The target is the rRNA maturation endonuclease Nob1 from Acidovorax, or possibly one domain of it: MDSVSPSPRNCCGICGATSYRKVIARDESGAMRPTNRLRCIGCEREFLEVQSWRQGTPWVPAPPEAGP

The starting binder is a nanobody of 120 residues: QVQLQESGGGLVQAGGSLRLSCAASGSSISSLSVGWYRQAPGKQRELVAHSGTTGITHYADSVKGRFTISRDNAKNTVYLQMNSLKPEDTAVYYCNANDPYSYSYDSNYWGQGTQVTVSS

Backbone model:
């Protein structure tokens, strides 16, 4: 494991947890499918990539009609 | 299904304080990740504060030290205490809840929003 200090390490950039899980959700047919999101086991924020998890730049969910 | 209703917004002078409330129904907030987001005209929605089910909190850099997210499980309500308000805090504030153990197609729930306006 290469050291990348004081920048992001192999941990959550928000809370420092060392692990995350792939988010699994049911599709419209009811089948369970992996999504493109990762959820930190500590802060429970979701991320689209591991690098975002390390940097602490989580995905921001939008409601279906988040318009002007 | 979780329903969220925000309240407590309004007009306040810079330097003032407001406390936003988010009343939840349909599920206990003790099992939910909760957060506050805001959106100013012409801008994208941004995180303000987040509280996970494990008790870990996260704040946007622009509000650290001024805003505090908290929960009252007995009232099934999430709060955002906003102190030392600035005109740049003007936005519609939205409550969000997420069930990290739900496998539903969309596990995020949103309130309708409450307007906060900070005048100088």
């Amino acid at each position: 494991m290469d050291s990348v200090s004081p920048s992001p390490r192999n941990c959550c950039g928000i809370c420092g947890a060392t692990s995350y899980r792939k988010v699994i959700a049911r599709d419209e047919s009811g089948a369970m499918r992996p999504t493109n999101r990762l959820r930190c086991i500590g802060c429970e924020r979701e991320f689209l990539e591991v690098q975002s998890w390390r940097q602490g730049t989580p995905w921001v969910p939008a409601p279906p009609e988040a318009g002007p | 299904q979780v329903q969220l209703q925000e309240s407590g917004g309004g007009l306040v002078q810079a330097g003032g304080s407001l406390r936003l409330s988010c009343a939840a129904s349909g599920s206990s907030i003790s099992s939910l990740s909760v957060g506050w987001y805001r959106q100013a005209p012409g801008k994208q929605r941004e995180l303000v504060a987040h509280s996970g089910t494990t008790g870990i909190t996260h704040y946007a850099d622009s509000v650290k030290g001024r805003f505090t997210i908290s929960r009252d499980n007995a009232k099934n309500t999430v709060y955002l205490q906003m102190n030392s308000l600035k005109p740049e805090d003007t936005a519609v504030y939205y409550c969000n809840a997420n069930d990290p153990y739900s496998y539903s197609y969309d596990s995020n729930y949103w309130g309708q929003g409450t307007q906060v306006t900070v005048s100088s």

The site centres on a target strand carrying Glu44, Arg45 and Glu46, with Gly42 and Cys43 in the loop just before it. Nearby are the target's Ile14, Arg39, a strand from Ile24 to Asp27, and a proline-rich stretch from Trp59 to Pro64. The nanobody starts with CDR2 against residues 42 to 45, CDR3 reaching Arg39 and the Ile24 strand, and framework side chains on the proline-rich stretch.

Numbering runs sequentially along each chain, without an antibody scheme. All structures and effects here come from computation, and none was measured at the bench. Each round mutates the baseline, meaning the best design so far.

Round 1 changes glycine 52 to alanine in CDR2, and the modelled interface improves. The glycine only grazes target Cys43 and Glu44, whereas alanine packs on both, so the added methyl probably fills a small gap. The binder's Ser33 also settles against target Glu44, and its Trp110 gains contacts with target Ala62 and Pro64. Ala52 joins the baseline.

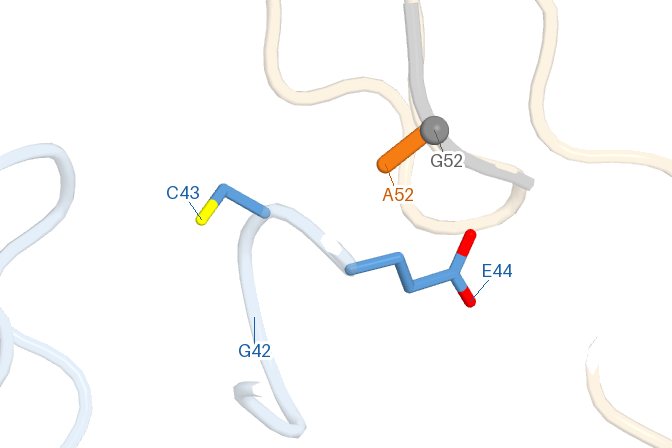
Glycine 52 to alanine beside target Gly42, Cys43 and Glu44, with the old side chain gray, the new one orange and target residues blue. Each close-up shows one of several predicted models, with close polar atoms joined by dashes; the text goes by what most predictions agree on, which may be fewer bonds.

In round 2, tyrosine 105 to valine in CDR3 is predicted to be harmless, though no gain. The ring rests on target Asp27, while the shorter valine only brushes target Arg26. That ring contact apparently contributes little, and the baseline keeps its tyrosine.

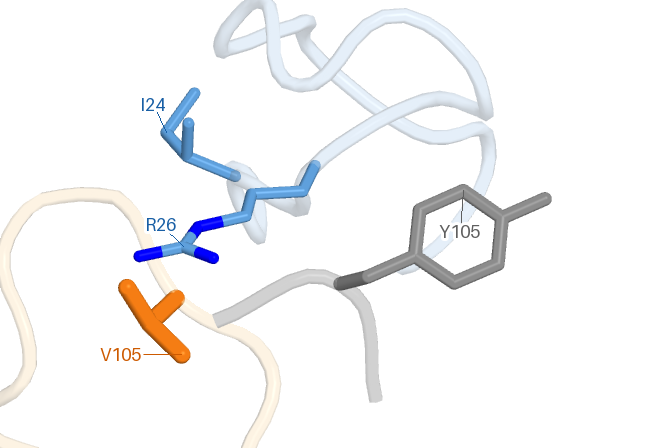
Tyrosine 105 to valine near target Ile24 and Arg26, with the old binder laid onto the new pose.

Round 3 takes threonine 54 to aspartate in CDR2, which is predicted to destabilize the complex severely. Threonine hydrogen bonds to the backbone of target Gly42, but with aspartate no reliable binding pose emerges. A negative charge so close to target Glu44 is a plausible cause, although there are no trustworthy contacts to check that against.

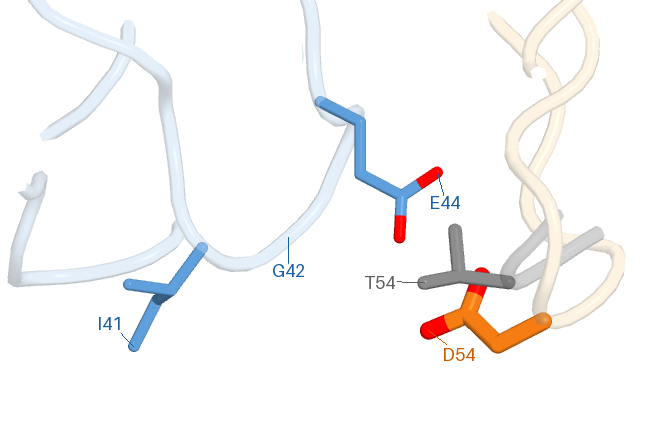
Threonine 54 to aspartate, with target Ile41, Gly42 and Glu44.

Round 4 combines threonine 54 to leucine with proline 100 to leucine in CDR3, and the pair is superior by the score. Leu54 gives up the hydrogen bond to target Gly42 and hardly reaches target Glu44. Leu100 loses proline's backbone hydrogen bond to target Arg39, but packs on both Arg39 and Glu44, whose side chains offer carbon stems for a leucine to lie on.

Elsewhere, binder Ser33 and Asn98 gain hydrogen bonds to target Glu44 and Glu46 respectively, and binder Tyr105 reaches target Ala25. The binder's Tyr37 loses target Pro61, and its His58 loses a hydrogen bond to target Arg45. This round cannot divide the credit between the leucines, and both are carried forward.

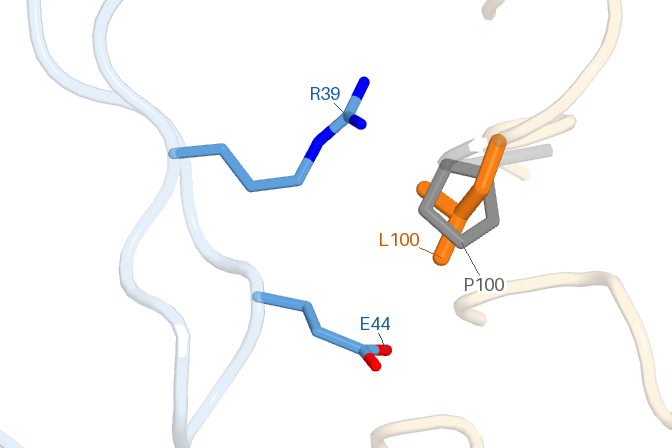
Proline 100 to leucine, with target Arg39 and Glu44.

With threonine 53 to lysine and leucine 100 to glutamine in round 5, the modelled interface deteriorates sharply. Lys53 keeps the backbone hydrogen bond to target Glu44 and replaces threonine's side-chain hydrogen bond with a salt bridge. Gln100 hydrogen bonds to target Arg39 but no longer packs on Glu44, and binder Ser33 loses its bond to that glutamate. Either mutation could be responsible, but the new polar pairings evidently do not make up for what is lost.

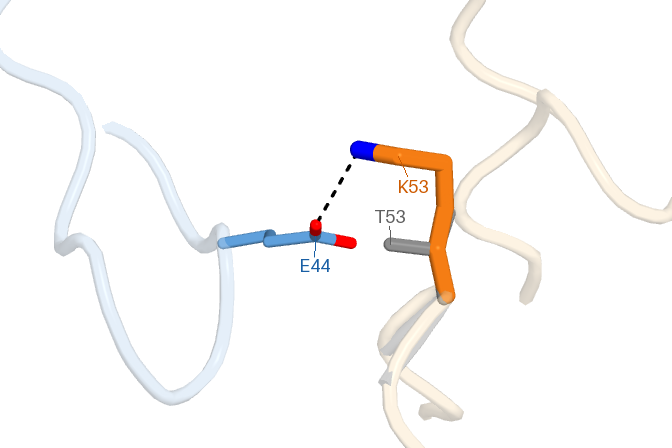
Threonine 53 to lysine beside target Glu44.

Round 6, asparagine 108 to tyrosine in CDR3, is predicted to stabilize the complex. Asparagine touches only target Pro61. Tyrosine keeps that contact, adds packing on target Trp59, Val60 and Glu46, and hydrogen bonds to Glu46. An aromatic ring with a polar tip seems well matched to a hydrophobic patch bordered by a carboxylate. Tyr108 enters the baseline.

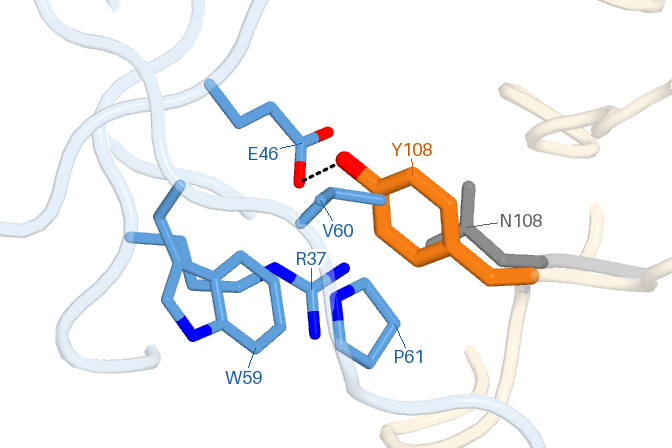
Asparagine 108 to tyrosine among target Arg37, Glu46, Trp59, Val60 and Pro61.

Round 7 changes both threonine 53 and leucine 54 to tyrosine, and the result is far inferior by the score. Thr53 holds target Glu44 through backbone and side-chain hydrogen bonds, while Leu54 makes only glancing contact. The double mutant has no dependable pose. Losing the threonine hydroxyl or crowding CDR2 with two rings could explain this, and the two mutations cannot be judged separately.

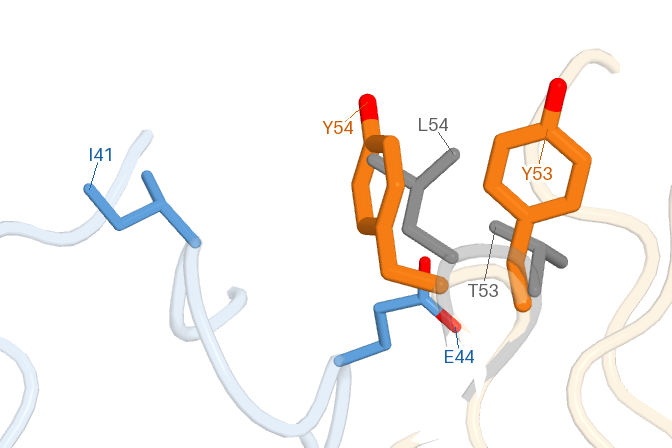
Threonine 53 and leucine 54 both changed to tyrosine, with target Ile41 and Glu44.

Round 8 returns leucine 100 to proline, a reversion predicted to be very harmful. Proline regains its backbone hydrogen bond to target Arg39 and still packs on Arg39 and Glu44. However, binder Asn98 loses its hydrogen bond to target Glu46, and binder Tyr105 loses a backbone bond to target Arg37. The rigid proline may force CDR3 into a shape that serves its neighbours poorly. This isolates one half of round 4 and shows that Leu100 matters in the current baseline.

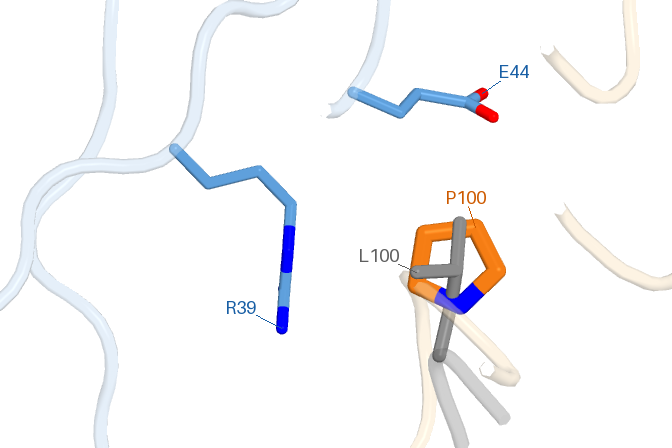
Leucine 100 to proline, with target Arg39 and Glu44.

In round 9, alanine 52 to tryptophan together with tyrosine 103 to isoleucine is predicted to destabilize the complex greatly. In the baseline, Ala52 fits against target Cys43 and Glu44, while Tyr103 in CDR3 pairs backbones with target Arg26 and packs on target Met32. The mutant cannot be placed with confidence. Tryptophan may be too large for a space that suits a methyl, but this pair alone cannot establish that.

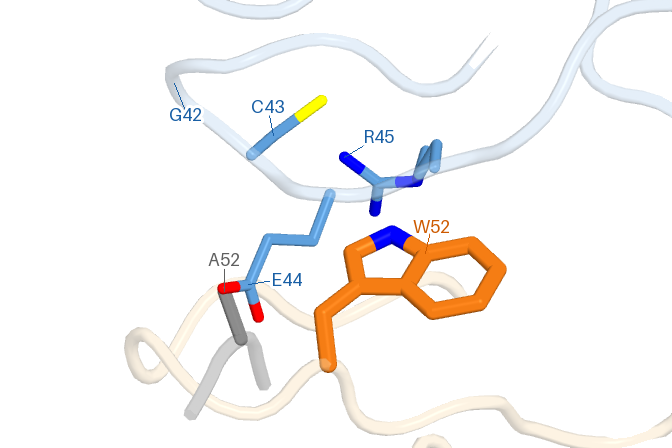
Alanine 52 to tryptophan, with target Gly42, Cys43, Glu44 and Arg45.

Serine 102 to glycine, in round 10, leaves the modelled interface essentially unchanged. Neither residue makes a consistent contact with the target from this CDR3 position, and the extra backbone freedom has no evident effect. Serine stays.

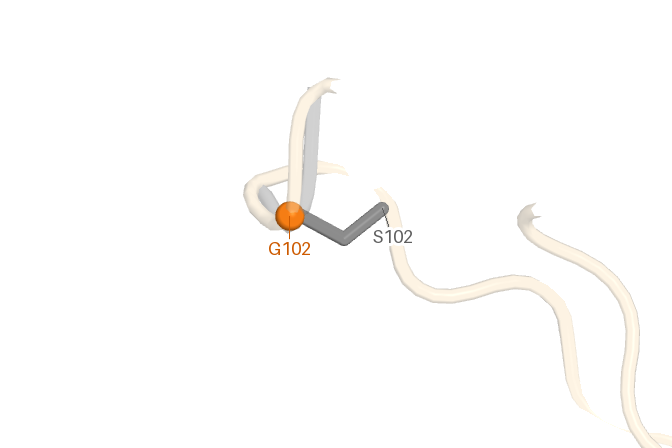
Serine 102 to glycine, with no target residue close enough to be drawn.

Round 11 changes histidine 50 to glutamine in CDR2 and is inferior by the score. Both residues pack on target Arg45, but with glutamine the binder's framework Leu47 loses its own contact with that arginine. The flat imidazole may hold the arginine in place better than a flexible amide does.

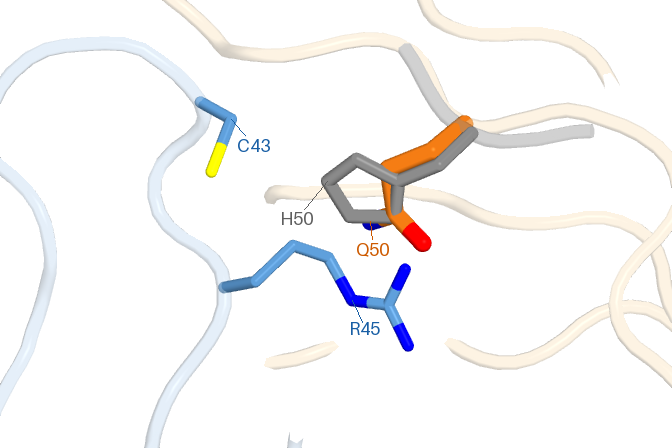
Histidine 50 to glutamine, with target Cys43 and Arg45.

For round 12 the mutation is asparagine 96 to leucine, at the base of CDR3, and it is predicted to be helpful. Asparagine scarcely meets target Val60, whereas leucine packs on target Pro61. A nonpolar side chain probably suits this greasy stretch better, enough to outweigh the loss of binder Tyr105's backbone bond to target Arg37. Leu96 is added to the baseline.

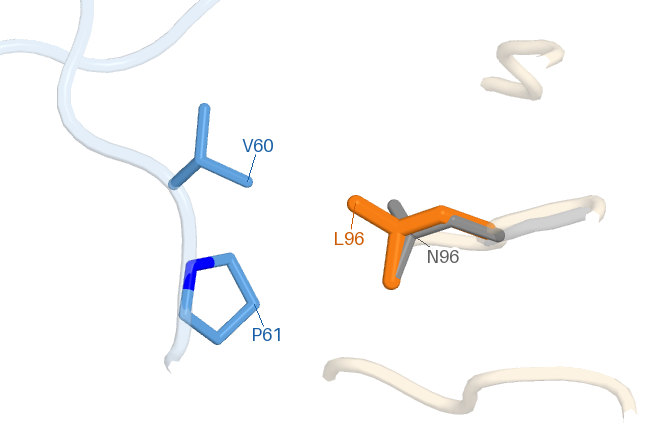
Asparagine 96 to leucine beside target Val60 and Pro61.

Round 13 tests tyrosine 103 to isoleucine alone, and it comes out about level by the score. Isoleucine preserves the backbone pairing with target Arg26 and packs on both Arg26 and Met32. Binder Ile56 picks up target Cys15, and binder Tyr105 recovers its bond to target Arg37, with no net benefit. Tyr103 stays, but its ring looks dispensable. That points to Trp52 as the likely problem in round 9, although the baseline has changed since.

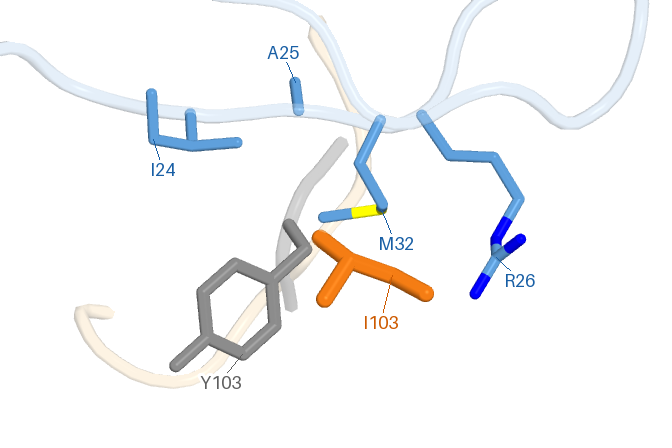
Tyrosine 103 to isoleucine, with target Ile24, Ala25, Arg26 and Met32.

Round 14 pairs serine 33 to histidine in CDR1 with isoleucine 56 to leucine in CDR2, and the modelled interface deteriorates. His33 trades serine's hydrogen bond to target Glu44 for one to the Cys43 backbone, and packs on target Glu44 and Arg45. Leu56 keeps target Gly42 and Cys43 and adds Cys15. Binder Leu47 again loses target Arg45, so the larger histidine may be disturbing the arginine, though neither mutation is tested alone.

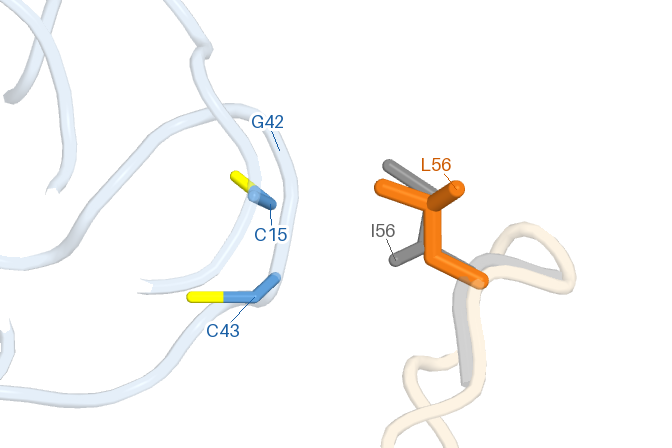
Isoleucine 56 to leucine, with target Cys15, Gly42 and Cys43.

Isoleucine 56 to glutamine, in round 15, is predicted to be neutral. Glutamine keeps the packing on target Gly42 and Cys43, reaches Cys15 and hydrogen bonds to the Cys43 backbone. The new bond may only repay the cost of taking an amide out of water. Ile56 is retained.

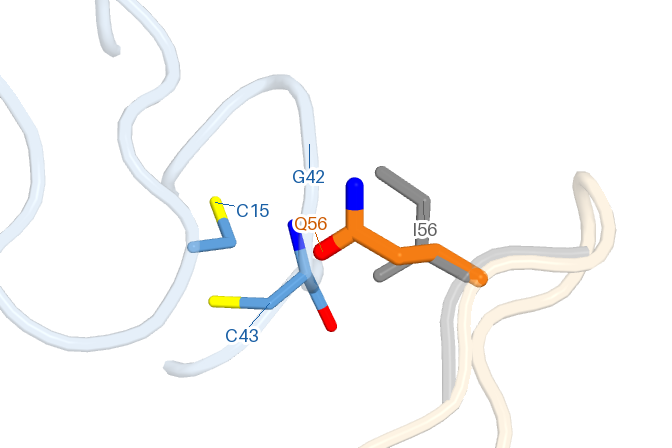
Isoleucine 56 to glutamine, with target Cys15, Gly42 and Cys43.

Round 16 changes alanine 52 to arginine and is predicted to be strongly harmful. Arginine forms a salt bridge with target Glu44 and a hydrogen bond to the Gly42 backbone, and binder Tyr105 and Ser107 gain bonds to target Arg37. But alanine's packing on target Cys43 is gone, binder Ser33 loses target Glu44, and binder Ile56 comes off target Gly42 and Cys43. As suspected for tryptophan, a large side chain here seems to pry CDR2 away.

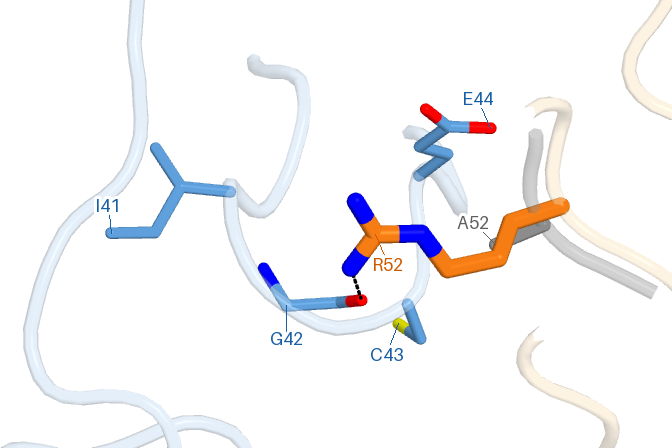
Alanine 52 to arginine, with target Ile41, Gly42, Cys43 and Glu44.

In round 17, histidine 58 to phenylalanine in CDR2 is predicted to destabilize the complex. Both rings pack on target Ile14, so the direct contact does not explain the drop. Binder Leu47 does lose target Arg45, as in rounds 11 and 14, which hints that the packing around this arginine is sensitive. The baseline keeps His58.

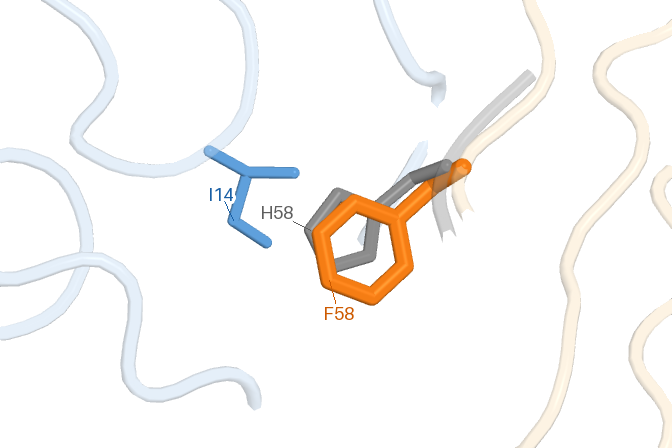
Histidine 58 to phenylalanine beside target Ile14.

The best design overall is the round 12 baseline, carrying Ala52, Leu54, Leu96, Leu100 and Tyr108. It is far superior to the start by the score, and its interface is predicted with confidence: QVQLQESGGGLVQAGGSLRLSCAASGSSISSLSVGWYRQAPGKQRELVAHSATLGITHYADSVKGRFTISRDNAKNTVYLQMNSLKPEDTAVYYCLANDLYSYSYDSYYWGQGTQVTVSS

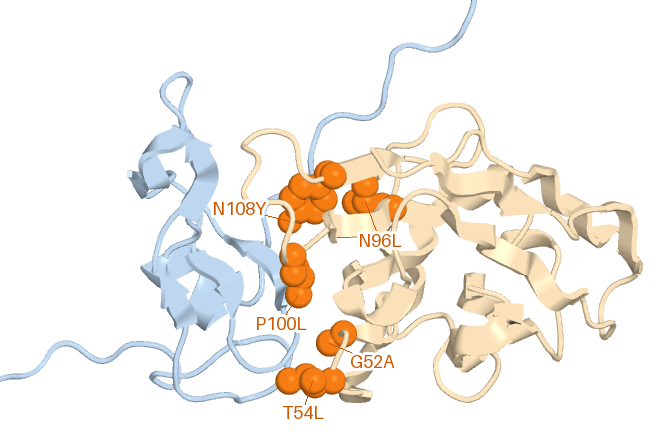
The whole final complex, with the target pale blue, the binder pale orange and the side chains that differ from the start as orange spheres.

Against this target, the predictions favor small residues around its Glu44: alanine at binder position 52, with Ser33 and Thr53 supplying hydrogen bonds. They favor keeping binder Leu47 and His50 on target Arg45, and His58 on target Ile14. In CDR3 they favor leucine at 100 across target Arg39 and Glu44, with Asn98 and Tyr108 bonding to target Glu46. The proline-rich stretch is best covered by hydrophobic and aromatic side chains, here the binder's Leu96, Tyr108 and framework Trp110. Binder positions 56, 102, 103 and 105 each tolerate a substitution, with 103 keeping its backbone bond to target Arg26.

The predictions disfavor bulk at binder position 52, aspartate at 54, paired tyrosines at 53 and 54, proline at 100, and changes that pull Leu47 off the target. Neither design that adds a salt bridge to target Glu44 fares well, so close fit appears to count for more there than opposite charge.